The target is an MmcQ/YjbR family DNA-binding protein from Listeria, and the binder is a helical miniprotein of 63 residues.

Target sequence: MNYEQTLQEKVALCLTLQGAKETFPFDNKMHALTIGGKIFALIHMYHGDLFVSVKCQPEKIDQLRDEYQSIIPGYHLNKKHWITLVINEKYDVEPKIEMALIQNSYQLIFDKLPKKAQYTVKFSTND

Starting binder sequence: QEFEYDYFFKILKKAAEEGMPPSQIEKLFDQLENMLDGDFDEEYQKEFKEFMEEYKKRRKAKQ

Co-folded model of the target and the binder:
């Protein structure tokens, strides 16, 4: 697996979502994908694996972790709200499910944005 | 991993190395926490408190 290329593919995937921006508030090696200044995905290397951390409904987390070995609790993040996709040669999350988890995180963040910020996000991306 | 701690703390460590007052580093931490909707876990919060306590000690020792 080419981890640098895979990282860029996940960043690009997140950037297809309306109003998404790539920022580096922690370090230039930790890609923070945001809408309205709020992070919906963190993408970085960890112990030679690619980590994609996303927000998730607390009631869905246990089932996801039971079904997928590659889904672990969010590291340094509230484990009731965040999961991490561990991407390596043993990665077991189907692309459709992965995209759905990213989209779900986006929607959870979007729904909590102030109305003004929601409006800005909706009308900032016809590019 | 050690790289993950570096990434999460790196901007805070740099601010301290550059001599930023403790209250300003605390504001920077609050800005990062706001971007995560308050979702740093207890371990990270503890590490930040320990970082700030050590930094404040070092500043007093230089006075």
């Amino acid at each position: 697996m080419n981890y640098e290329q895979t990282l860029q593919e996940k960043v690009a995937l997140c950037l297809t979502l309306q109003g998404a921006k790539e920022t580096f508030p922690f370090d230039n090696k930790m890609h923070a994908l945001t809408i309205g200044g709020k992070i919906f995905a963190l993408i970085h290397m960890y112990h030679g694996d690619l980590f994609v951390s996303v927000k998730c409904q607390p009631e869905k987390i246990d089932q996801l972790r039971d079904e997928y070995q590659s889904i672990i609790p969010g590291y340094h993040l509230n484990k009731k709200h965040w999961i991490t996709l561990v991407i390596n040669e043993k990665y077991d999350v189907e692309p459709k499910i992965e995209m759905a988890l990213i989209q779900n995180s986006y929607q959870l963040i979007f729904d909590k944005l102030p109305k003004k910020a929601q409006y800005t996000v909706k009308f900032s991306t016809n590019d | 991993q050690e790289f993950e701690y570096d990434y999460f703390f790196k901007i805070l460590k740099k601010a301290a190395e550059e001599g930023m007052p403790p209250s300003q580093i605390e504001k920077l931490f609050d800005q990062l926490e706001n971007m995560l909707d308050g979702d740093f876990d207890e371990e990270y919060q503890k590490e930040f408190k320990e970082f700030m306590e050590e930094y404040k000690k070092r500043r007093k020792a230089k006075q």

The site on the target combines strand residues, including Lys38, Ile39, Leu42, His44 and Trp82, with loops that carry Pro25, Phe26, Met30 and the stretch from Tyr75 to Lys79. Every structure and outcome described here is a computational prediction, and none is a laboratory measurement. Each mutant is made from and compared with the baseline, the best design up to that point.

## Mutant 1: E4L

Binder Glu4, in the N-terminal loop, has no consistent contact with the target. With leucine, computed binding is about the same, and the baseline stands. Leu4 lies against target His44, Tyr75 and Leu77, and binder Phe3 also reaches Tyr75. Added contacts evidently need not improve a design.

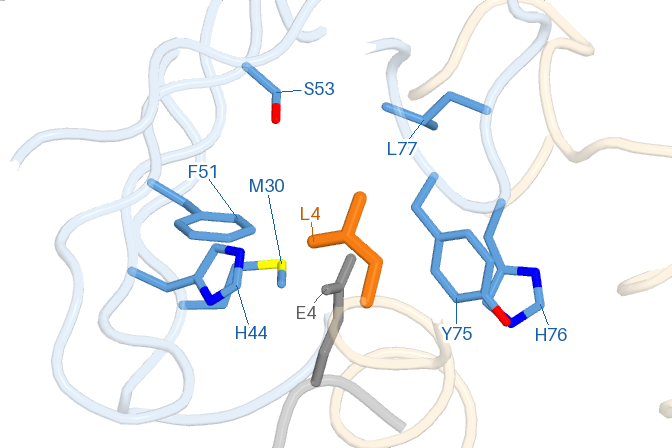
E4L, with the old side chain in gray, the new one in orange, and target residues including His44, Tyr75 and Leu77 in blue. The close-ups each come from a single predicted structure, whose polar contacts are dashed; the discussion ignores those that don't recur across predictions.

## Mutant 2: E4F + F8M

Glu4 now changes along with Phe8, which extends from binder helix 1 to target Phe26, Met30, Leu42 and His76. The pair is computed to be neutral and is not kept. Met8 touches only Phe26, while Phe4 takes over the former partners of Phe8, so one ring may be compensating for the other.

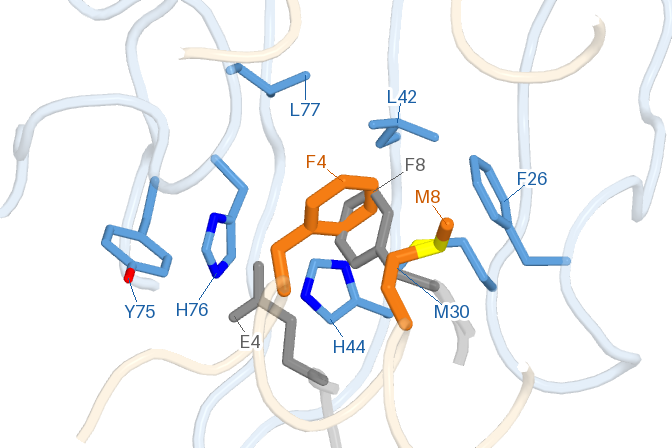
E4F + F8M, with target Phe26, Met30, Leu42 and His76.

## Mutant 3: E4D

Aspartate shortens the binder's unengaged Glu4 while preserving its charge. Predicted binding is essentially unchanged, so glutamate stays. Asp4 only grazes target Tyr46 and Tyr75, probably too lightly to matter.

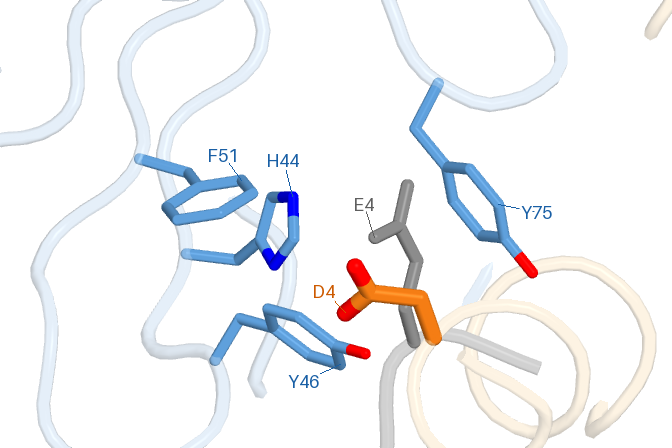
E4D, with target His44, Tyr46, Phe51 and Tyr75.

## Mutant 4: E4Q

Glutamine preserves the size of the same free side chain but removes its charge. The calculation shows no real preference, and the baseline stands. Gln4 finds no lasting partner either, suggesting that charge matters little here.

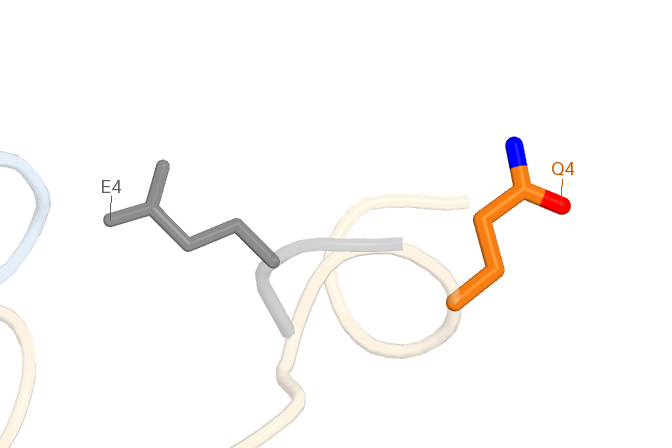
E4Q, with the old binder laid onto the new pose and no target residue close enough to draw.

## Mutant 5: Y7P

Tyr7, near the start of binder helix 1, touches target Asp27, Lys29, Met30 and His44. Proline is predicted to strengthen binding, and this mutant becomes the baseline. Pro7 contacts only Met30, but binder Asp6 gains a hydrogen bond to target Tyr75. Proline restricts the backbone and often suits a helix's first turn, so it may help position the neighboring residues.

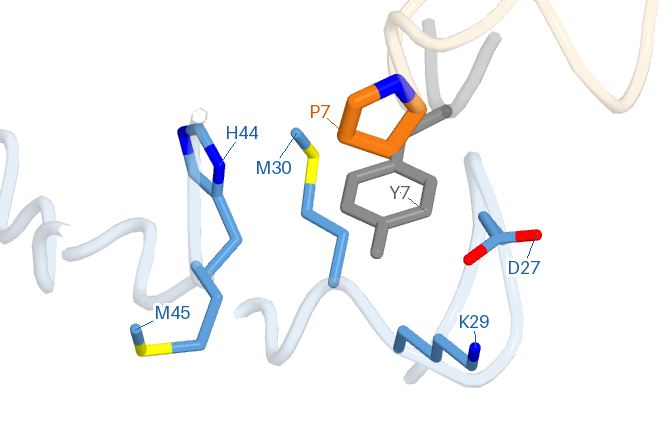
Y7P, with target Asp27, Lys29, Met30 and His44.

## Mutant 6: D39S

Asp39, in the binder loop after helix 2, forms a salt bridge with target Lys55 and hydrogen bonds with Asn78, His81 and Trp82. With serine, computed binding goes down, so aspartate stays. Ser39 keeps the backbone bond to Asn78 and the bond to Trp82 but loses Lys55 and His81. A short, neutral side chain seems less able to satisfy this polar cluster.

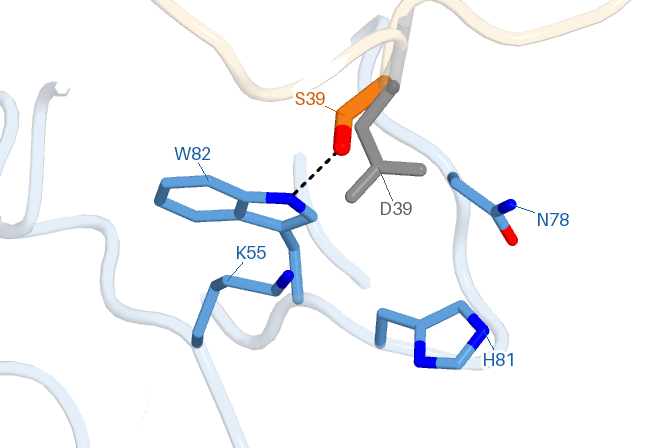
D39S, with target Lys55, Asn78, His81 and Trp82.

## Mutant 7: F8Y + M35I

Binder Phe8 now meets target Phe26, Met30, Leu42, His44, Tyr75 and His76. Met35, in binder helix 2, touches target Pro25 and Ile39 and shares a backbone hydrogen bond with the latter. The pair is computed to be unfavorable and is dropped. Only the His44 contact disappears, which explains little. Burying a hydroxyl or placing a beta-branched residue in a helix could each carry a cost.

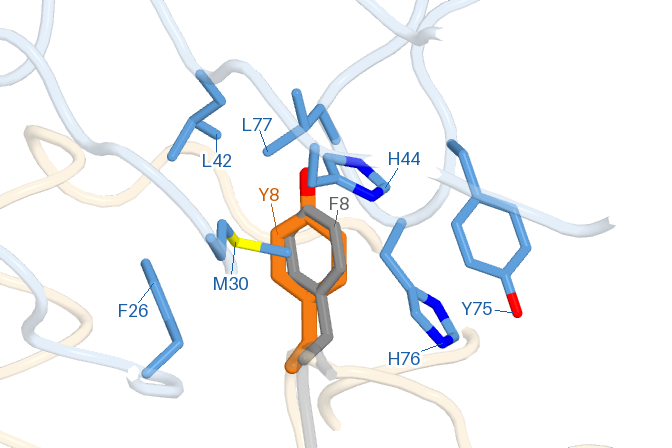
F8Y, with target Phe26, Met30, Leu42, Tyr75 and His76.

## Mutant 8: M35V + D41V

Binder Met35, which lies against target Pro25 and Ile39, changes together with loop residue Asp41. That aspartate contacts target His76 and Leu77 and forms a salt bridge with Lys79. The mutant is predicted to bind far more weakly and is discarded. The calculation cannot place it reliably on the target, so there are no new contacts to interpret, and neither valine can be singled out.

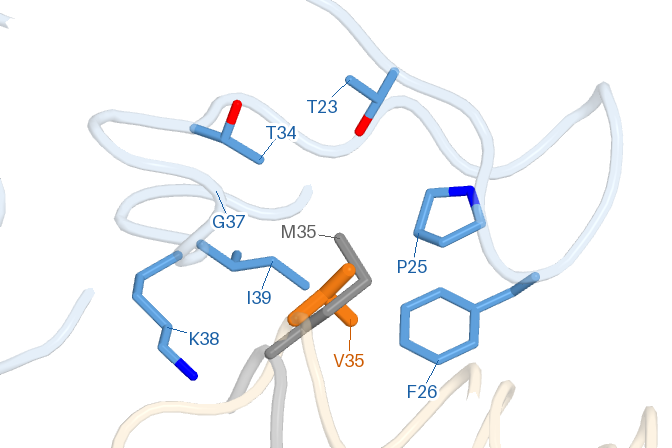
M35V, with target Pro25, Phe26, Lys38 and Ile39.

## Mutant 9: Y5D + Y44F

Tyr5, in the binder's N-terminal loop, has no regular target partner, while Tyr44 in helix 3 rests on target His76. Computed binding goes up, and both replacements enter the baseline. Asp5 reaches target His47, and Phe44 keeps His76. Binder Ile11 gains target Asp27 and binder Phe40 gains Leu77, although some other contacts are lost. The benefit could come from the new loop contact, the less polar ring, or both.

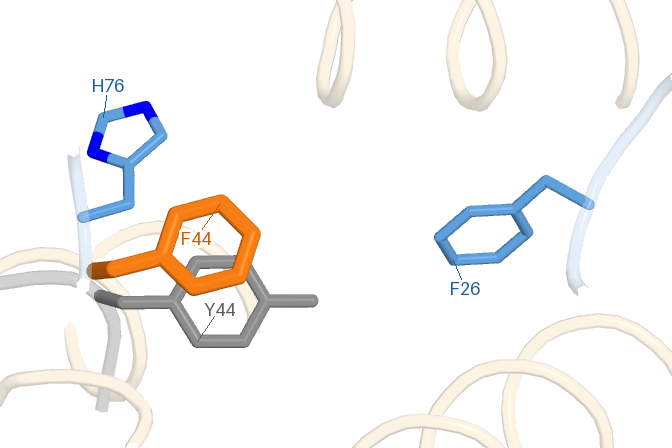
Y44F, with target Phe26 and His76.

## Mutant 10: F8M + D41S

In this baseline, Phe8 touches target Met30, Leu42 and His76, and binder Asp41 retains its contacts with His76, Leu77 and Lys79. The pair is disfavored by the calculation and is not kept. Met8 touches Phe26 and Met30 but loses Leu42 and His76, while Ser41 gives up the salt bridge. This mutant alone cannot show which loss matters.

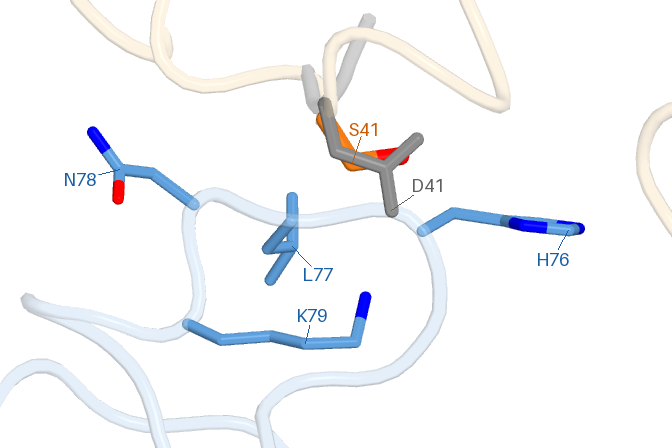
D41S, with target His76, Leu77, Asn78 and Lys79.

## Mutant 11: F8M + M35Q

Binder Phe8, beside target Met30, Leu42 and His76, now changes with Met35, which contacts target Ile39. These replacements are predicted to weaken binding, and the baseline stands. Gln35 preserves both the packing and the backbone bond with Ile39, whereas Met8 again loses Leu42 and His76. The missing ring is the likelier cause, though glutamine may contribute.

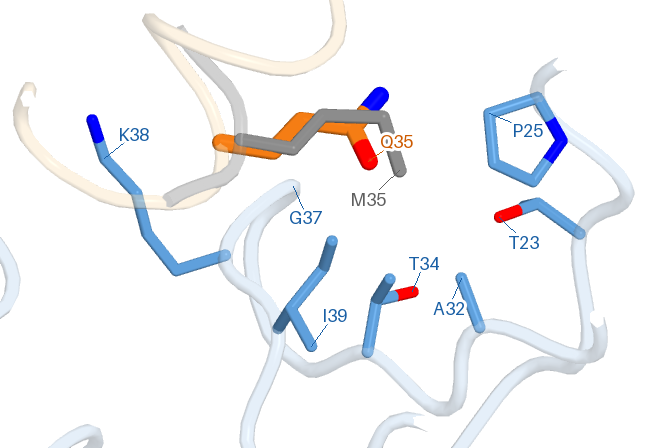
M35Q, with target Pro25, Lys38 and Ile39.

## Mutant 12: D41S

Binder Asp41, the salt-bridge partner of target Lys79, is replaced alone. Computed binding stays about level, and aspartate is retained. Ser41 loses the salt bridge but still touches target His76 and Leu77 and bonds to the His76 backbone. The charge pair therefore appears dispensable, which points to F8M as the main liability in mutant 10.

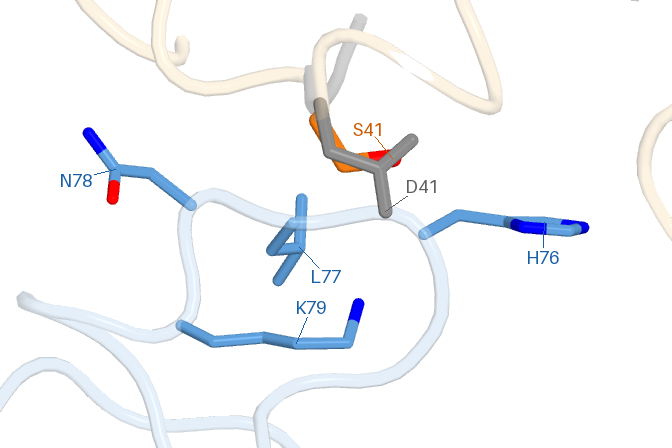
D41S, with target His76, Leu77, Asn78 and Lys79.

## Mutant 13: D5A

Alanine removes the carboxylate of binder Asp5, which touches target His47. The replacement is computed to be neutral and is not adopted. Ala5 has no lasting contact, and interactions elsewhere are both gained and lost. The His47 contact seems unnecessary, so the gain in mutant 9 may owe more to removing Tyr5 or introducing Phe44.

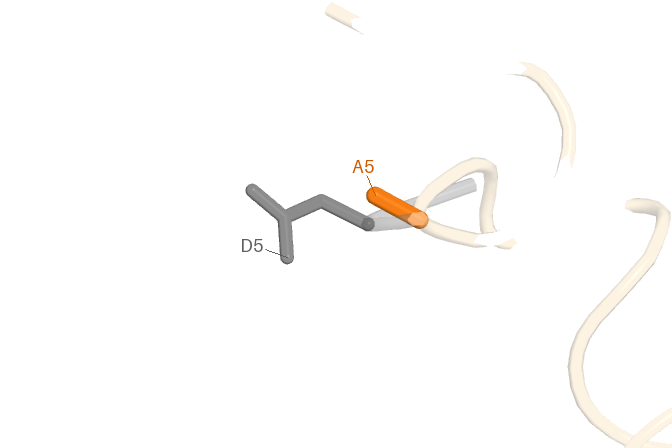
D5A, with the old binder laid onto the new pose and no target residue close enough to draw.

## Mutant 14: F29T + F40Y

Phe29 in binder helix 2 has no persistent target contact, and loop residue Phe40 lies against target Leu77. Computed binding goes down sharply, and the pair is rejected. Thr29 remains unengaged, while Tyr40 merely brushes target Phe26 and His76. Threonine may undermine the binder's own packing, or the new hydroxyl may disturb the loop.

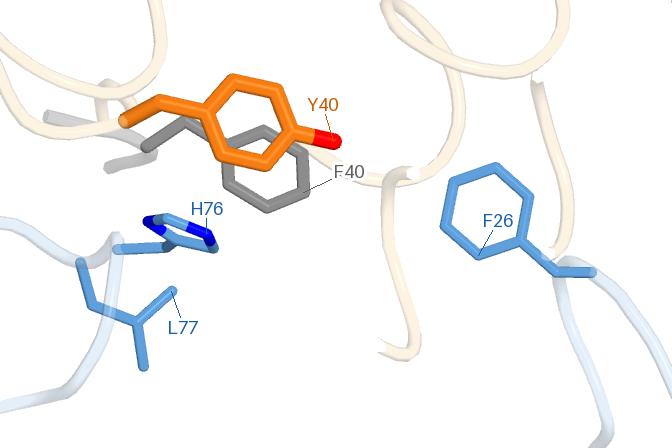
F40Y, with target Phe26, His76 and Leu77.

## Mutant 15: L12G + F40Y

Leu12 in binder helix 1, lightly touching target Phe26, changes along with Phe40, the partner of target Leu77. The calculation strongly disfavors this mutant, and the baseline stands. Gly12 loses its contact, and Tyr40 only skims target His76, Leu77 and Asn78. Two large losses now share F40Y, but glycine can itself destabilize a helix, so the tyrosine's role remains unproven.

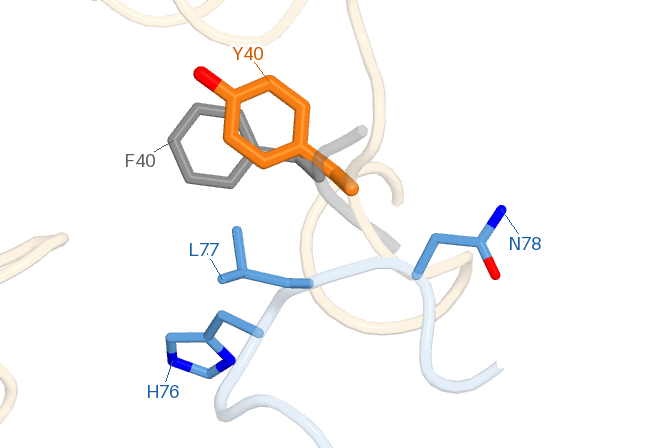
F40Y, with target His76, Leu77 and Asn78.

## Mutant 16: F3K + D5Y

In the binder's N-terminal loop, Phe3 grazes target Tyr75 and His76, and Asp5 touches target His47. The mutant is predicted to bind more weakly and is set aside. Lys3 finds no regular partner, while Tyr5 still meets His47. The cost may lie in losing the Phe3 ring, restoring Tyr5, or making the loop less negative.

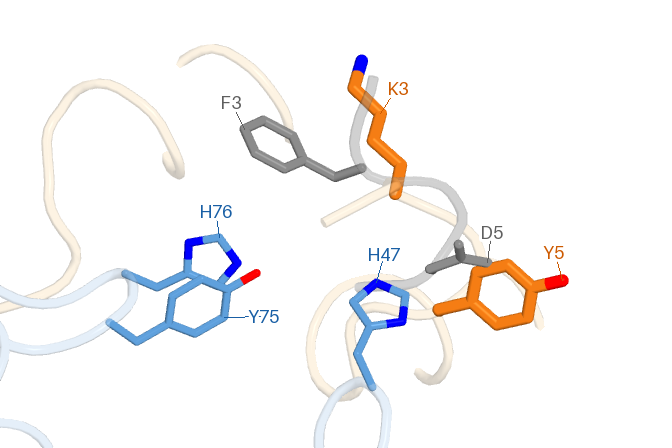
F3K + D5Y, with target His47, Tyr75 and His76.

## Mutant 17: A15L + D39E

Ala15 in binder helix 1 makes no sustained target contact, and binder Asp39 now hydrogen-bonds to target Asn78 and Trp82. The pair is computed to be favorable and joins the baseline. Glu39 keeps the Asn78 bonds and bonds to His81 in place of Trp82, while touching all three. Its extra reach may suit this cluster, but Leu15, which stays off the target, could also help by supporting the binder's fold.

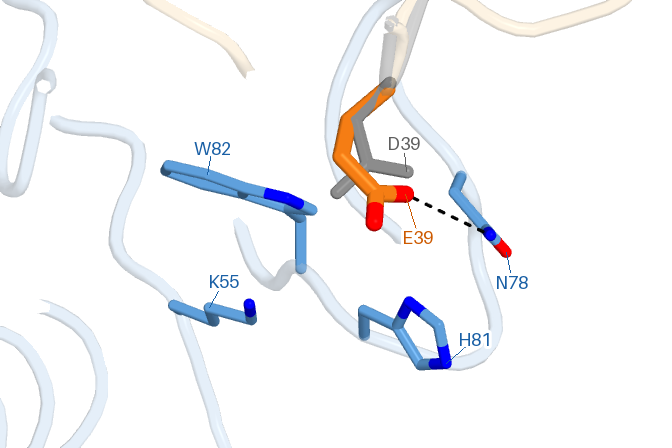
D39E, with target Lys55, Asn78, His81 and Trp82.

## Mutant 18: F8M + D41S

This pair returns on the new baseline, where binder Phe8 still meets target Met30, Leu42 and His76, and binder Asp41 still pairs with Lys79. It is predicted to weaken binding and is dropped. Met8 again exchanges Leu42 and His76 for Phe26. Ser41 keeps its backbone bond but loses the salt bridge and its packing against His76. As before, the lost ring is the probable cause.

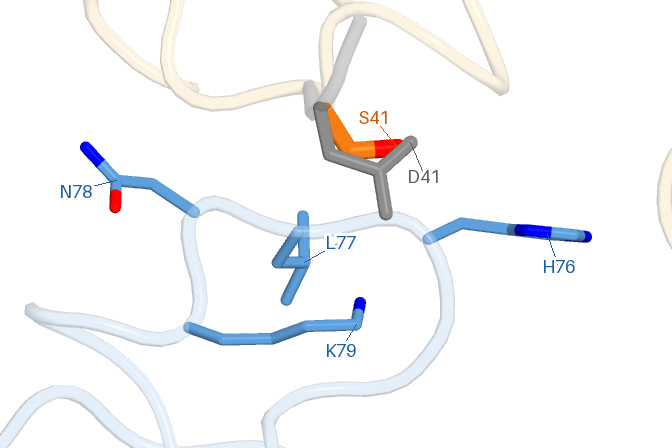
D41S, with target His76, Leu77, Asn78 and Lys79.

## Mutant 19: F8V

Binder Phe8, set against target Met30, Leu42 and His76, is now replaced alone. Valine is computed to be unfavorable, so phenylalanine stays. Val8 reaches only target Phe26, and binder Ile11 loses Met30. Hydrophobicity alone appears insufficient, since this patch seems to need a broad side chain to span it.

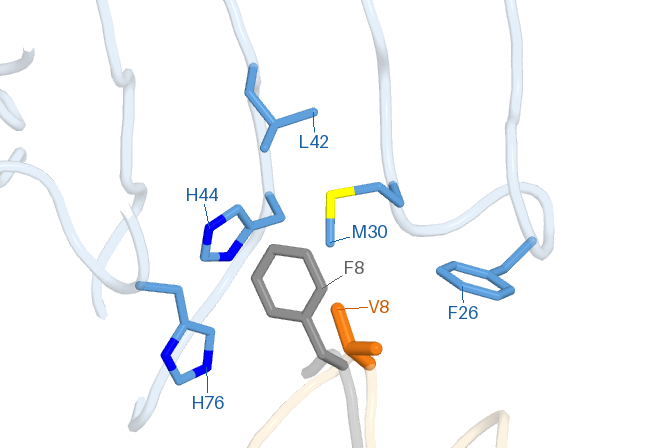
F8V, with target Phe26, Met30, Leu42 and His76.

## The resulting design

The best design is mutant 17, which carries Y5D + Y7P + A15L + D39E + Y44F. It is predicted to bind far more tightly than the starting binder, and its interface is modelled with confidence.

Final binder sequence: QEFEDDPFFKILKKLAEEGMPPSQIEKLFDQLENMLDGEFDEEFQKEFKEFMEEYKKRRKAKQ

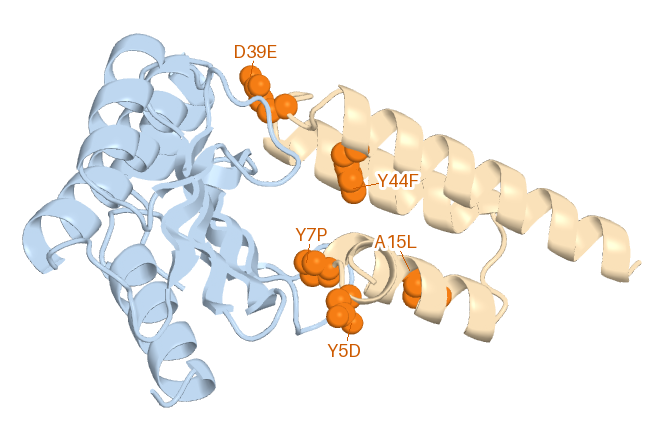
The whole final complex, with the target in pale blue, the binder in pale orange, and side chains that differ from the start as orange spheres.

The predictions favor a binder that covers the target's nonpolar surface and hydrogen-bonds to its exposed backbone. The clearest side-chain preference is phenylalanine at binder position 8, spanning target Met30, Leu42 and His76. In the model, binder Ile11, Leu12, Leu28 and Leu32 surround target Phe26, and binder Leu36 covers target Ile39, Leu77 and Trp82, although most of these positions are untested. Proline is favored over tyrosine at binder position 7.

Binder positions 35, 39 and 41 make backbone hydrogen bonds to target Ile39, Asn78 and His76, respectively. Position 39 does best with an acidic side chain, whereas the salt bridge from position 41 appears optional. Position 4 tolerates varied residues, and position 5 accepts aspartate or alanine. Binder Leu15, Glu39 and Phe44 belong to favored pairs, without individual proof of benefit.

The predictions argue against shrinking binder Phe8 or putting serine at position 39. With less certainty, because these replacements occur only in pairs, they also discourage beta-branched residues at 35, valine at 41, tyrosine at 5, 8 or 40, and the loss of the large hydrophobic side chains at 3, 12 and 29.